Engineer: The target is excreted virulence factor EspC (Type VII ESX diderm) from Pseudonocardia, possibly just one domain.

Target sequence: MSDLGEVRAVLAGVAEQLGSAYQQAGIARARLEDAVAVLDGLGEQHSEPLVPAELLQATEELERGLGLITGGASAVADIDARL

Starting minibinder: DDDDDDDDIIKEIRKLLKKIRKLWRMFFSGGDDDDSEELAEEILKKIRKLFKKAGKNKKLKKVLEELLEALEIMTEAAEKMNIPRRVINFIA

Backbone model:
């Protein structure tokens, strides 16, 4: 495999890893949404909201991370296009 | 068992979530690997303590389960994100 071919194979692997990380962050967000649902139910039983702002902030962090991963995938594509 | 124990656990979950958010910000921004590893270990220790403290409270244990799963998933994702950064820097 030529040096350029090796670099492109590495970039393809990086893109695959970023895609997998994107899926995992989405699953993690779904897990936090499940936690919100449980705490929502507890809040109804206690007549007070129990979903802490900190849980919503962690969900927002994952949403920001999904955007960053997409940006990383675009950067990898840009590098590959310059080869 | 009683409301005071549940309130204490929820208060600790709030503190835990602040640390989880900080950890994930470090994952996404490329923070210090040593600091992130130390923080992740601290978070895992606290989750295990809270599982024991929750005792028979199935709903709070469910919340802790979801947080633990999210943490484990993102720790794996962080490894996949760190590889691209190292490769890109090497190529550049």
């Amino acid at each position: 495999m030529s040096d350029l071919g090796e670099v492109r194979a590495v970039l393809a692997g990086v893109a695959e890893q970023l895609g997998s990380a994107y899926q995992q962050a989405g699953i993690a967000r779904a897990r936090l949404e499940d936690a919100v649902a449980v705490l929502d139910g507890l809040g109804e039983q206690h007549s007070e909201p129990l979903v802490p702002a900190e849980l919503l902030q962690a969900t927002e962090e994952l949403e920001r991370g999904l955007g960053l991963i997409t940006g990383g995938a675009s950067a990898v594509a840009d590098i590959d296009a310059r080869l | 068992d009683d409301d005071d124990d549940d309130d204490d656990i929820i208060k600790e979950i709030r503190k835990l979530l602040k640390k989880i958010r900080k950890l994930w910000r470090m994952f996404f921004s490329g923070g210090d690997d040593d600091d992130s590893e130390e923080l992740a270990e601290e978070i895992l220790k606290k989750i295990r303590k809270l599982f024991k403290k929750a005792g028979k409270n199935k709903k709070l244990k469910k919340v802790l389960e979801e947080l633990l799963e999210a943490l484990e998933i993102m720790t794996e994702a962080a490894e996949k994100m760190n590889i691209p950064r190292r490769v890109i820097n090497f190529i550049a």

Analyst: However plausible they seem, all the structures and binding effects here are computed, not measured.

Engineer: Is R25E+K59R+L67R+A77V in the binder expected to increase affinity?

Analyst: No, a large decrease is expected, and the variant has no reliable placement. R25E puts an acid beside target Glu61, while L67R brings charge near target Leu32 and Leu55. Either could hurt, but neither can be separated from the changes by target Val38 and Ala21.

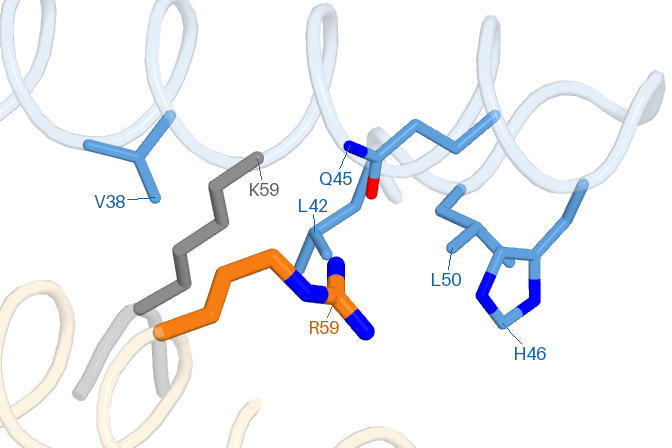
K59R, laid onto the starting pose near target Val38, Leu42 and Gln45, with the old side chain gray, the new one orange and target residues blue. Here and below, any dashes link polar atoms that lie close in one sampled model; a bond that most other predictions lack is treated as absent in the text.

Engineer: With I10G+K62R+A70S+I73L, would binding suffer?

Analyst: Yes, badly, the predictions say. Binder Ser70 hydrogen-bonds to the backbone of target Ala28, but its hydroxyl also meets the nonpolar Leu32. Binder Leu73 loses target Gln24, Arg62 keeps target Val38, and Gly10 may loosen the first helix.

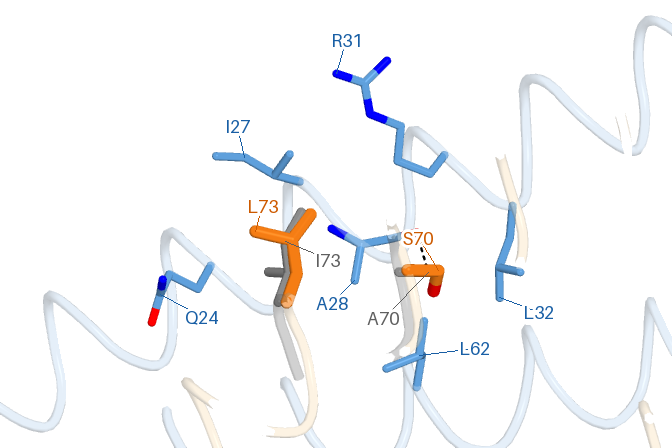
I73L and A70S near target Gln24, Ile27, Ala28 and Leu32.

Engineer: Would you expect W24L+F28H to destabilise the complex?

Analyst: Yes, it is likely much less stable, with no dependable docking. Binder Trp24 and Phe28 cover a largely nonpolar patch including target Leu32, Leu62 and Leu68. The smaller leucine and more polar histidine probably cover it poorly.

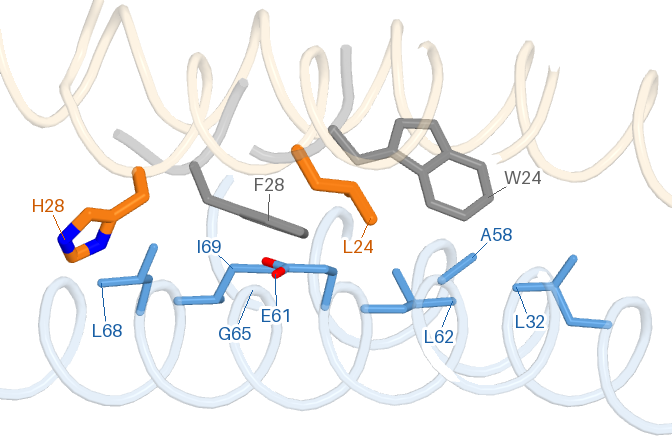
W24L and F28H near target Leu32, Leu62, Gly65 and Leu68.

Engineer: What's the effect of W24F+I73M+E76K+I91D on binding?

Analyst: Neutral, as modelled. Binder Phe24 keeps a ring against target Leu62, and Met73 still meets target Ile27. Binder Lys76 gives up a hydrogen bond to target Gln24, with no evident net cost. The starting sequence remains the working design.

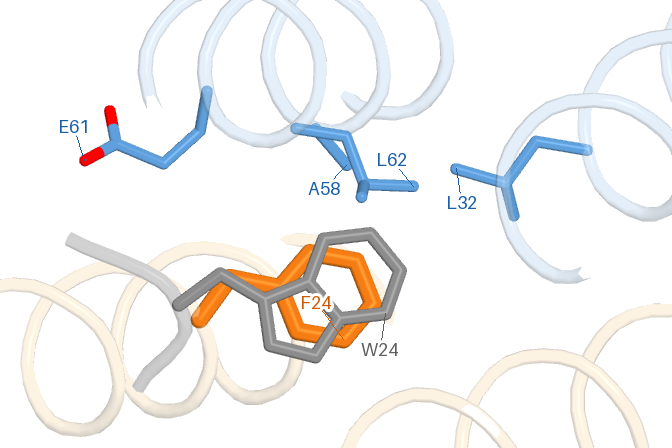
W24F near target Leu32, Ala58, Glu61 and Leu62.

Engineer: Should K18Y+A77K raise affinity?

Analyst: No, a steep fall is expected, and the binding position becomes uncertain. Binder Ala77 sits close against target Ala21 and Gln24, where a long, charged lysine may not fit. K18Y also removes a positive charge beside target Glu54.

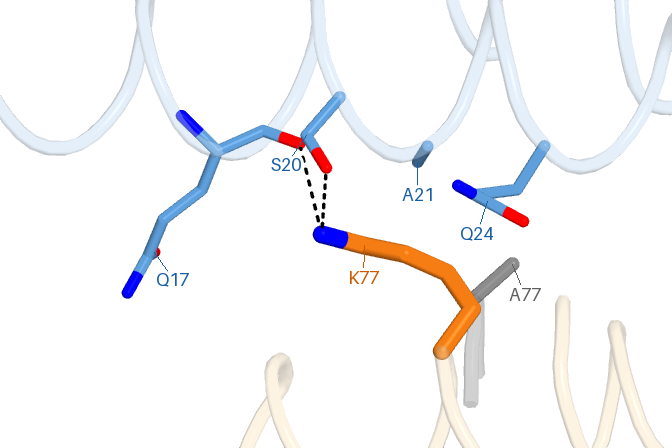
A77K near target Ser20, Ala21 and Gln24.

Engineer: Would binding suffer with E41K+M74V?

Analyst: Yes, predicted binding suffers heavily. Binder position 41 lies away from the target, so suspicion falls on M74V. Methionine reaches in among target Ala25, Ala28 and Leu62, whereas the shorter valine only grazes the latter two.

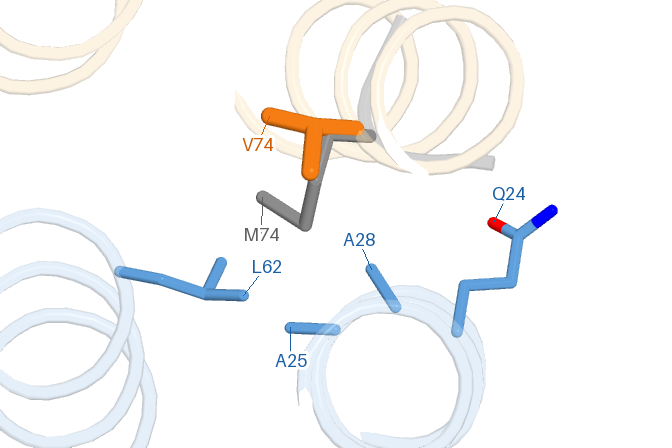
M74V near target Ala25, Ala28 and Leu62.

Engineer: Would D3E+D7L+K18R+I73E destabilise the complex?

Analyst: No, it is likely stabilised, and this becomes the working design. Binder Glu73 hydrogen-bonds to target Gln24 while keeping isoleucine's contact with Ile27. Binder Arg18 forms a salt bridge with target Glu54, Glu3 reaches target His46, and Leu7 brushes target Leu50. Any of these may contribute.

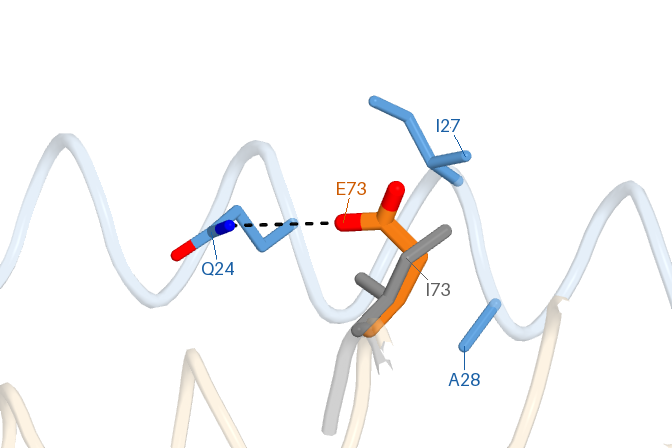
I73E near target Gln24, Ile27 and Ala28.

Engineer: How does L17R+E73D affect binding?

Analyst: Negative, strongly so in the prediction, which finds no convincing arrangement. L17R puts charge where leucine rests against target Glu54 and the hydrophobic Leu55. Binder Asp73 may also be too short to span target Gln24 and Ile27.

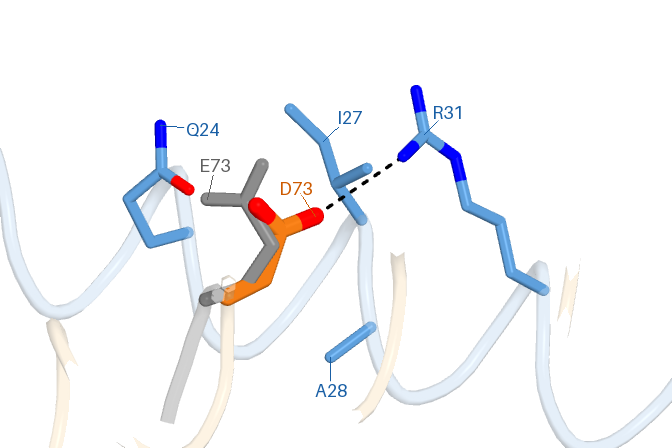
E73D near target Gln24, Ile27 and Ala28.

Engineer: Is E3Q+R18S expected to increase affinity?

Analyst: No, little change is expected. Binder Gln3 still touches target His46, while Ser18 loses the salt bridge to target Glu54. That bridge therefore looks dispensable, perhaps because binder Arg14 also pairs with Glu54.

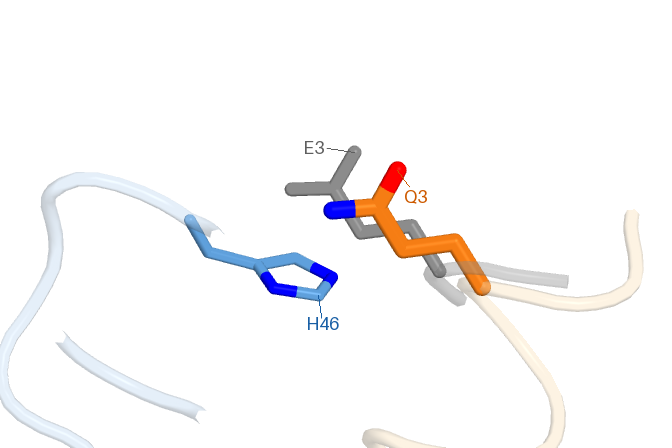
E3Q beside target His46.

Engineer: If E66L+A77V were made, would binding suffer?

Analyst: No, it is predicted to improve, and both mutations join the working design. Binder Leu66 gives up a salt bridge with target Arg31 but keeps the contacts with Arg31, Asp34 and Ala35, probably escaping repulsion from Asp34. Binder Val77 extends beyond target Ala21 to Gln24 and Ala25, so A77V looks an unlikely culprit in the first variant.

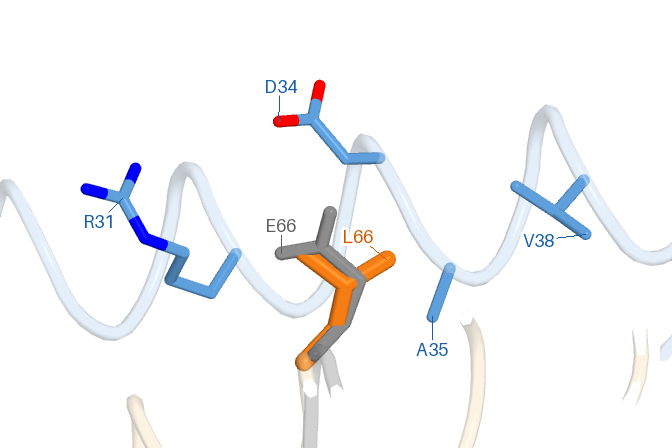
E66L near target Arg31, Asp34 and Ala35.

Engineer: Would you expect L66E+K80P to destabilise the complex?

Analyst: Yes, it is likely severely destabilised. Binder Glu66 regains its bridge to target Arg31, along with the like charge of Asp34. Earlier designs tolerate that glutamate, so I suspect binder Pro80 more: it loses lysine's hydrogen bonds to target Ser20 and Gln24 and may distort the helix.

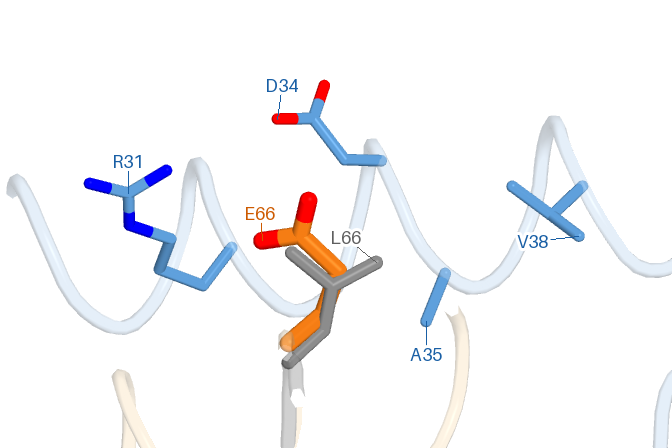
L66E near target Arg31, Asp34 and Ala35.

Engineer: And D6L+P84A?

Analyst: Positive, by prediction, so the working design takes both. Binder Leu6 lies against target His46 and Leu50, where aspartate hardly engages. Binder Ala84 keeps target Leu18 but loses Val14. Removing proline may let the helix settle, since binder Ile88 and Ile91 now meet target Val76 and Leu11, respectively.

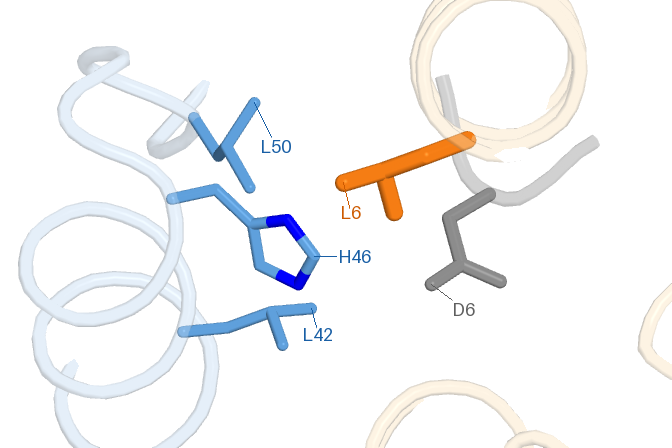
D6L near target Leu42, His46 and Leu50.

Engineer: Should L6M+L7P+E76Q+A84M increase affinity?

Analyst: No real change is expected. Binder Met6 adds target Leu42, and Met84 adds target Val14 and Gly72, but Pro7 loses target Glu48. Binder Gln76 preserves the hydrogen bond to target Gln24. Gains and losses may cancel.

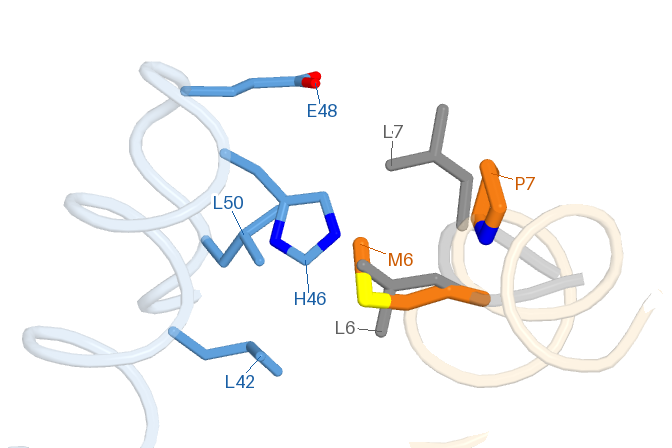
L6M and L7P near target Leu42, His46, Glu48 and Leu50.

Engineer: Would K59E+A70L make binding suffer?

Analyst: Yes, the predicted loss is large. Binder Glu59 keeps target Val38 and Leu42, and Leu70 adds target Leu32 to Ala28, so these contacts don't explain it. Leucine may crowd a snug site, or the charge reversal may be unfavorable.

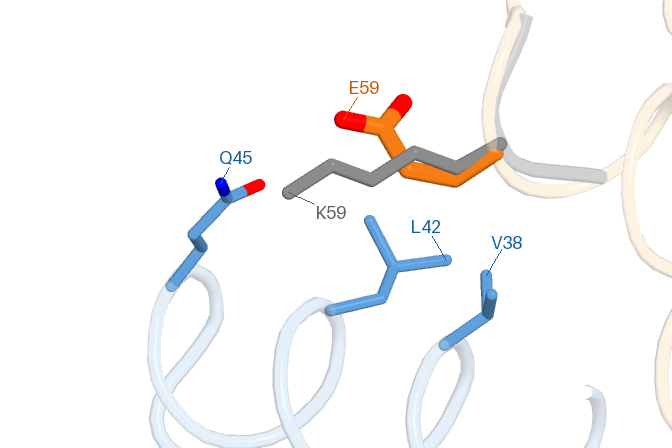
K59E near target Val38, Leu42 and Gln45.

Engineer: Would W24F+K46M destabilise the complex?

Analyst: No, stability likely stays about the same. Binder position 46 is off the interface, making this a cleaner test of Phe24. It trades target Leu32 for Glu61 and keeps Leu62, suggesting that either aromatic ring serves.

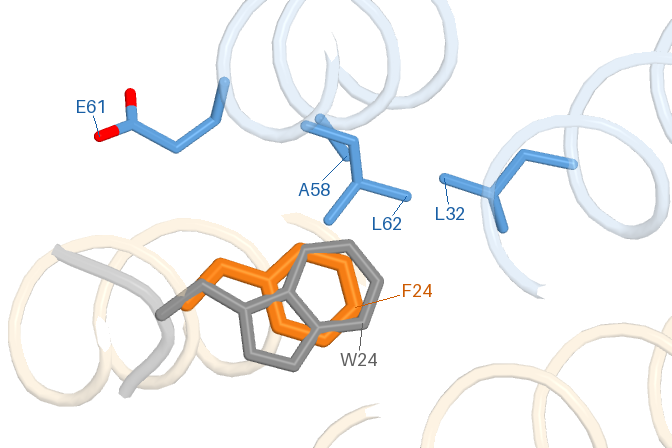
W24F near target Leu32, Glu61 and Leu62.

Engineer: What's the effect of F27Q+F51M+V77A+I91D?

Analyst: Neutral, as computed. Binder positions 27 and 51 make no lasting target contact, and Asp91 lets go of target Val7 and Leu11. Binder Ala77 retains valine's partners, target Ala21, Gln24 and Ala25, hinting that Leu66 matters more in the earlier gain.

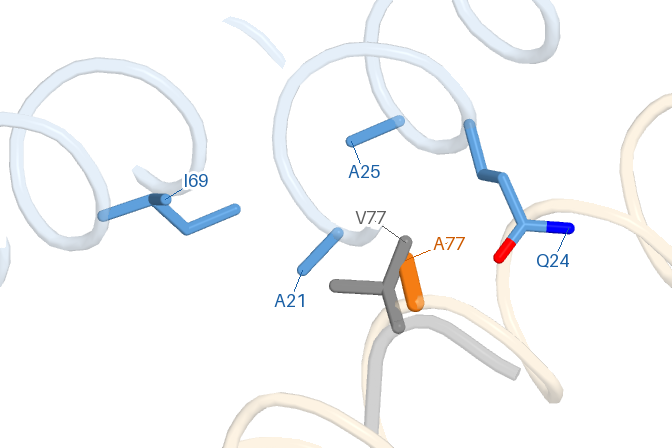
V77A near target Ala21, Gln24 and Ala25.

Engineer: Is S36Q+N57K expected to increase affinity?

Analyst: No, it is expected to stay about level. Binder position 36 is in the second helix and 57 is in a loop. Neither engages the target before or after.

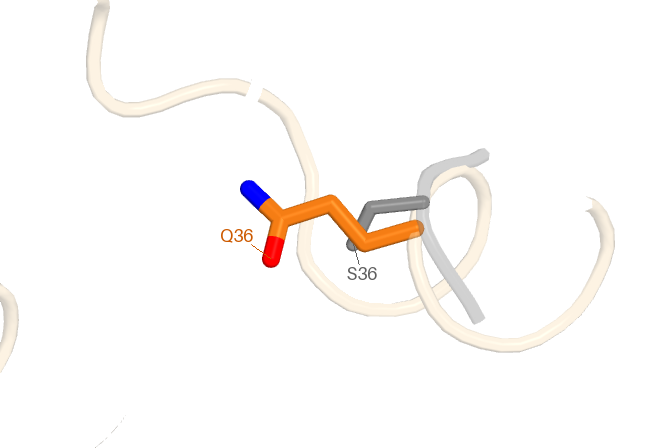
S36Q, with no target residue close enough to be drawn.

Engineer: With R21K+E73M, would binding suffer?

Analyst: No, it is predicted to hold steady. Binder Lys21 keeps the hydrogen bond to target Gln57 but loses the salt bridge to Glu61. Binder Met73 still lies along target Gln24 and Ile27 without hydrogen bonding, so reach may matter more there than charge.

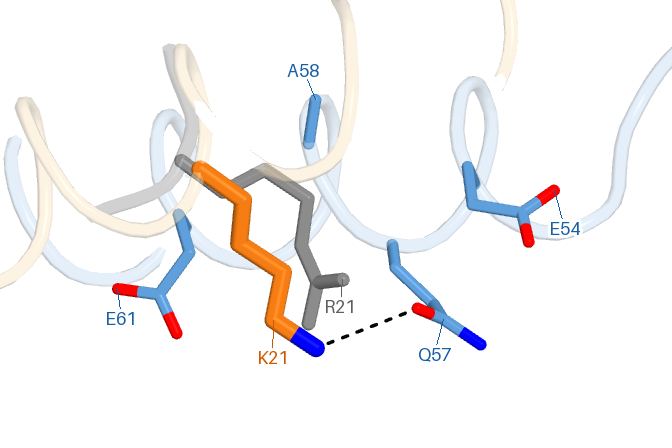
R21K near target Gln57 and Glu61.

Engineer: Would you expect R21S+W24M+L66K+M81I to destabilise the complex?

Analyst: Yes, it is likely destabilised. Binder Ser21 is too short to keep the bonds to target Gln57 and Glu61, and Met24 lacks a ring and loses target Leu32. Binder Lys66 pairs with target Asp34 but faces the like charge of Arg31, while Ile81 keeps target Ile69. No single cause is isolated.

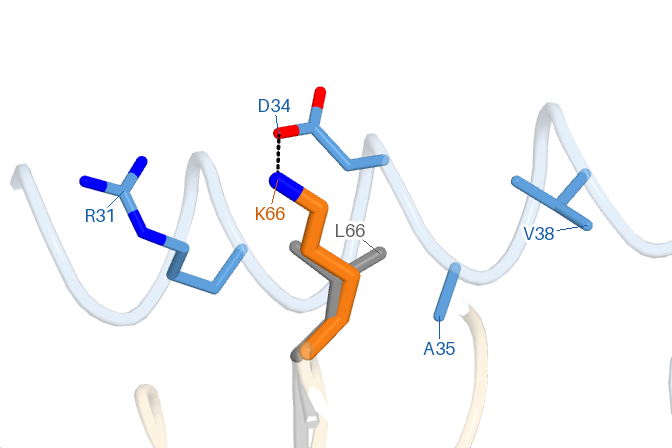
L66K near target Arg31, Asp34 and Ala35.

Engineer: Which design comes out best overall?

Analyst: The working design, carrying D3E+D6L+D7L+K18R+E66L+I73E+A77V+P84A. It is predicted to bind far better than the start, with a confidently modelled interface.

Final sequence: DDEDDLLDIIKEIRKLLRKIRKLWRMFFSGGDDDDSEELAEEILKKIRKLFKKAGKNKKLKKVLELLLEALEEMTEVAEKMNIARRVINFIA

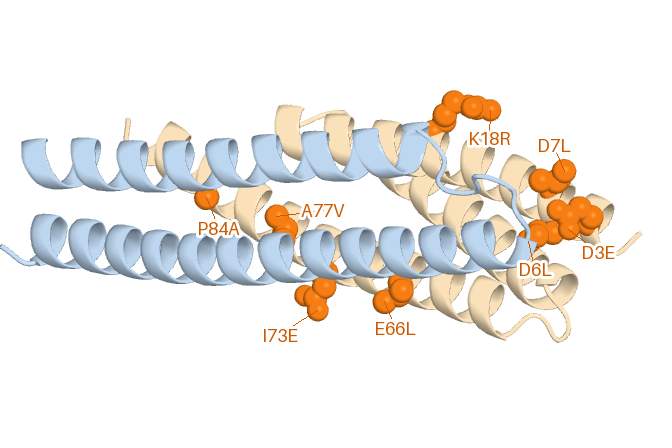
The whole final complex, with the target pale blue, the binder pale orange and side chains that differ from the start as orange spheres.

Engineer: What does this target want from a binder?

Analyst: The predictions favor hydrophobic coverage from the binder's first and third helices, edged with polar contacts, though grouped mutations leave individual credit uncertain.

On the first helix, they favor aromatic rings at binder positions 24 and 28, over the patch around target Leu62 and Leu68. Leucine suits 17, against target Leu55, and leucine or methionine suits 6, by target His46 and Leu50. Long, basic residues at 21 and 25 complement the surface around target Glu61.

On the third helix, they favor leucine at binder position 66, between the opposite charges of target Arg31 and Asp34. Alanine at 70 and alanine or valine at 77 fit close against target Ala28 and Ala21. Methionine at 74 reaches target Leu62, glutamate or methionine at 73 spans target Gln24 and Ile27, and lysine at 80 bonds to target Ser20 and Gln24. Position 59 is safest left as lysine, and 84 as alanine or methionine.

They argue against shortening binder residues 73 or 74, enlarging 70, placing proline at 80, losing the rings at 24 and 28, or putting charge at 17, 67 or 77.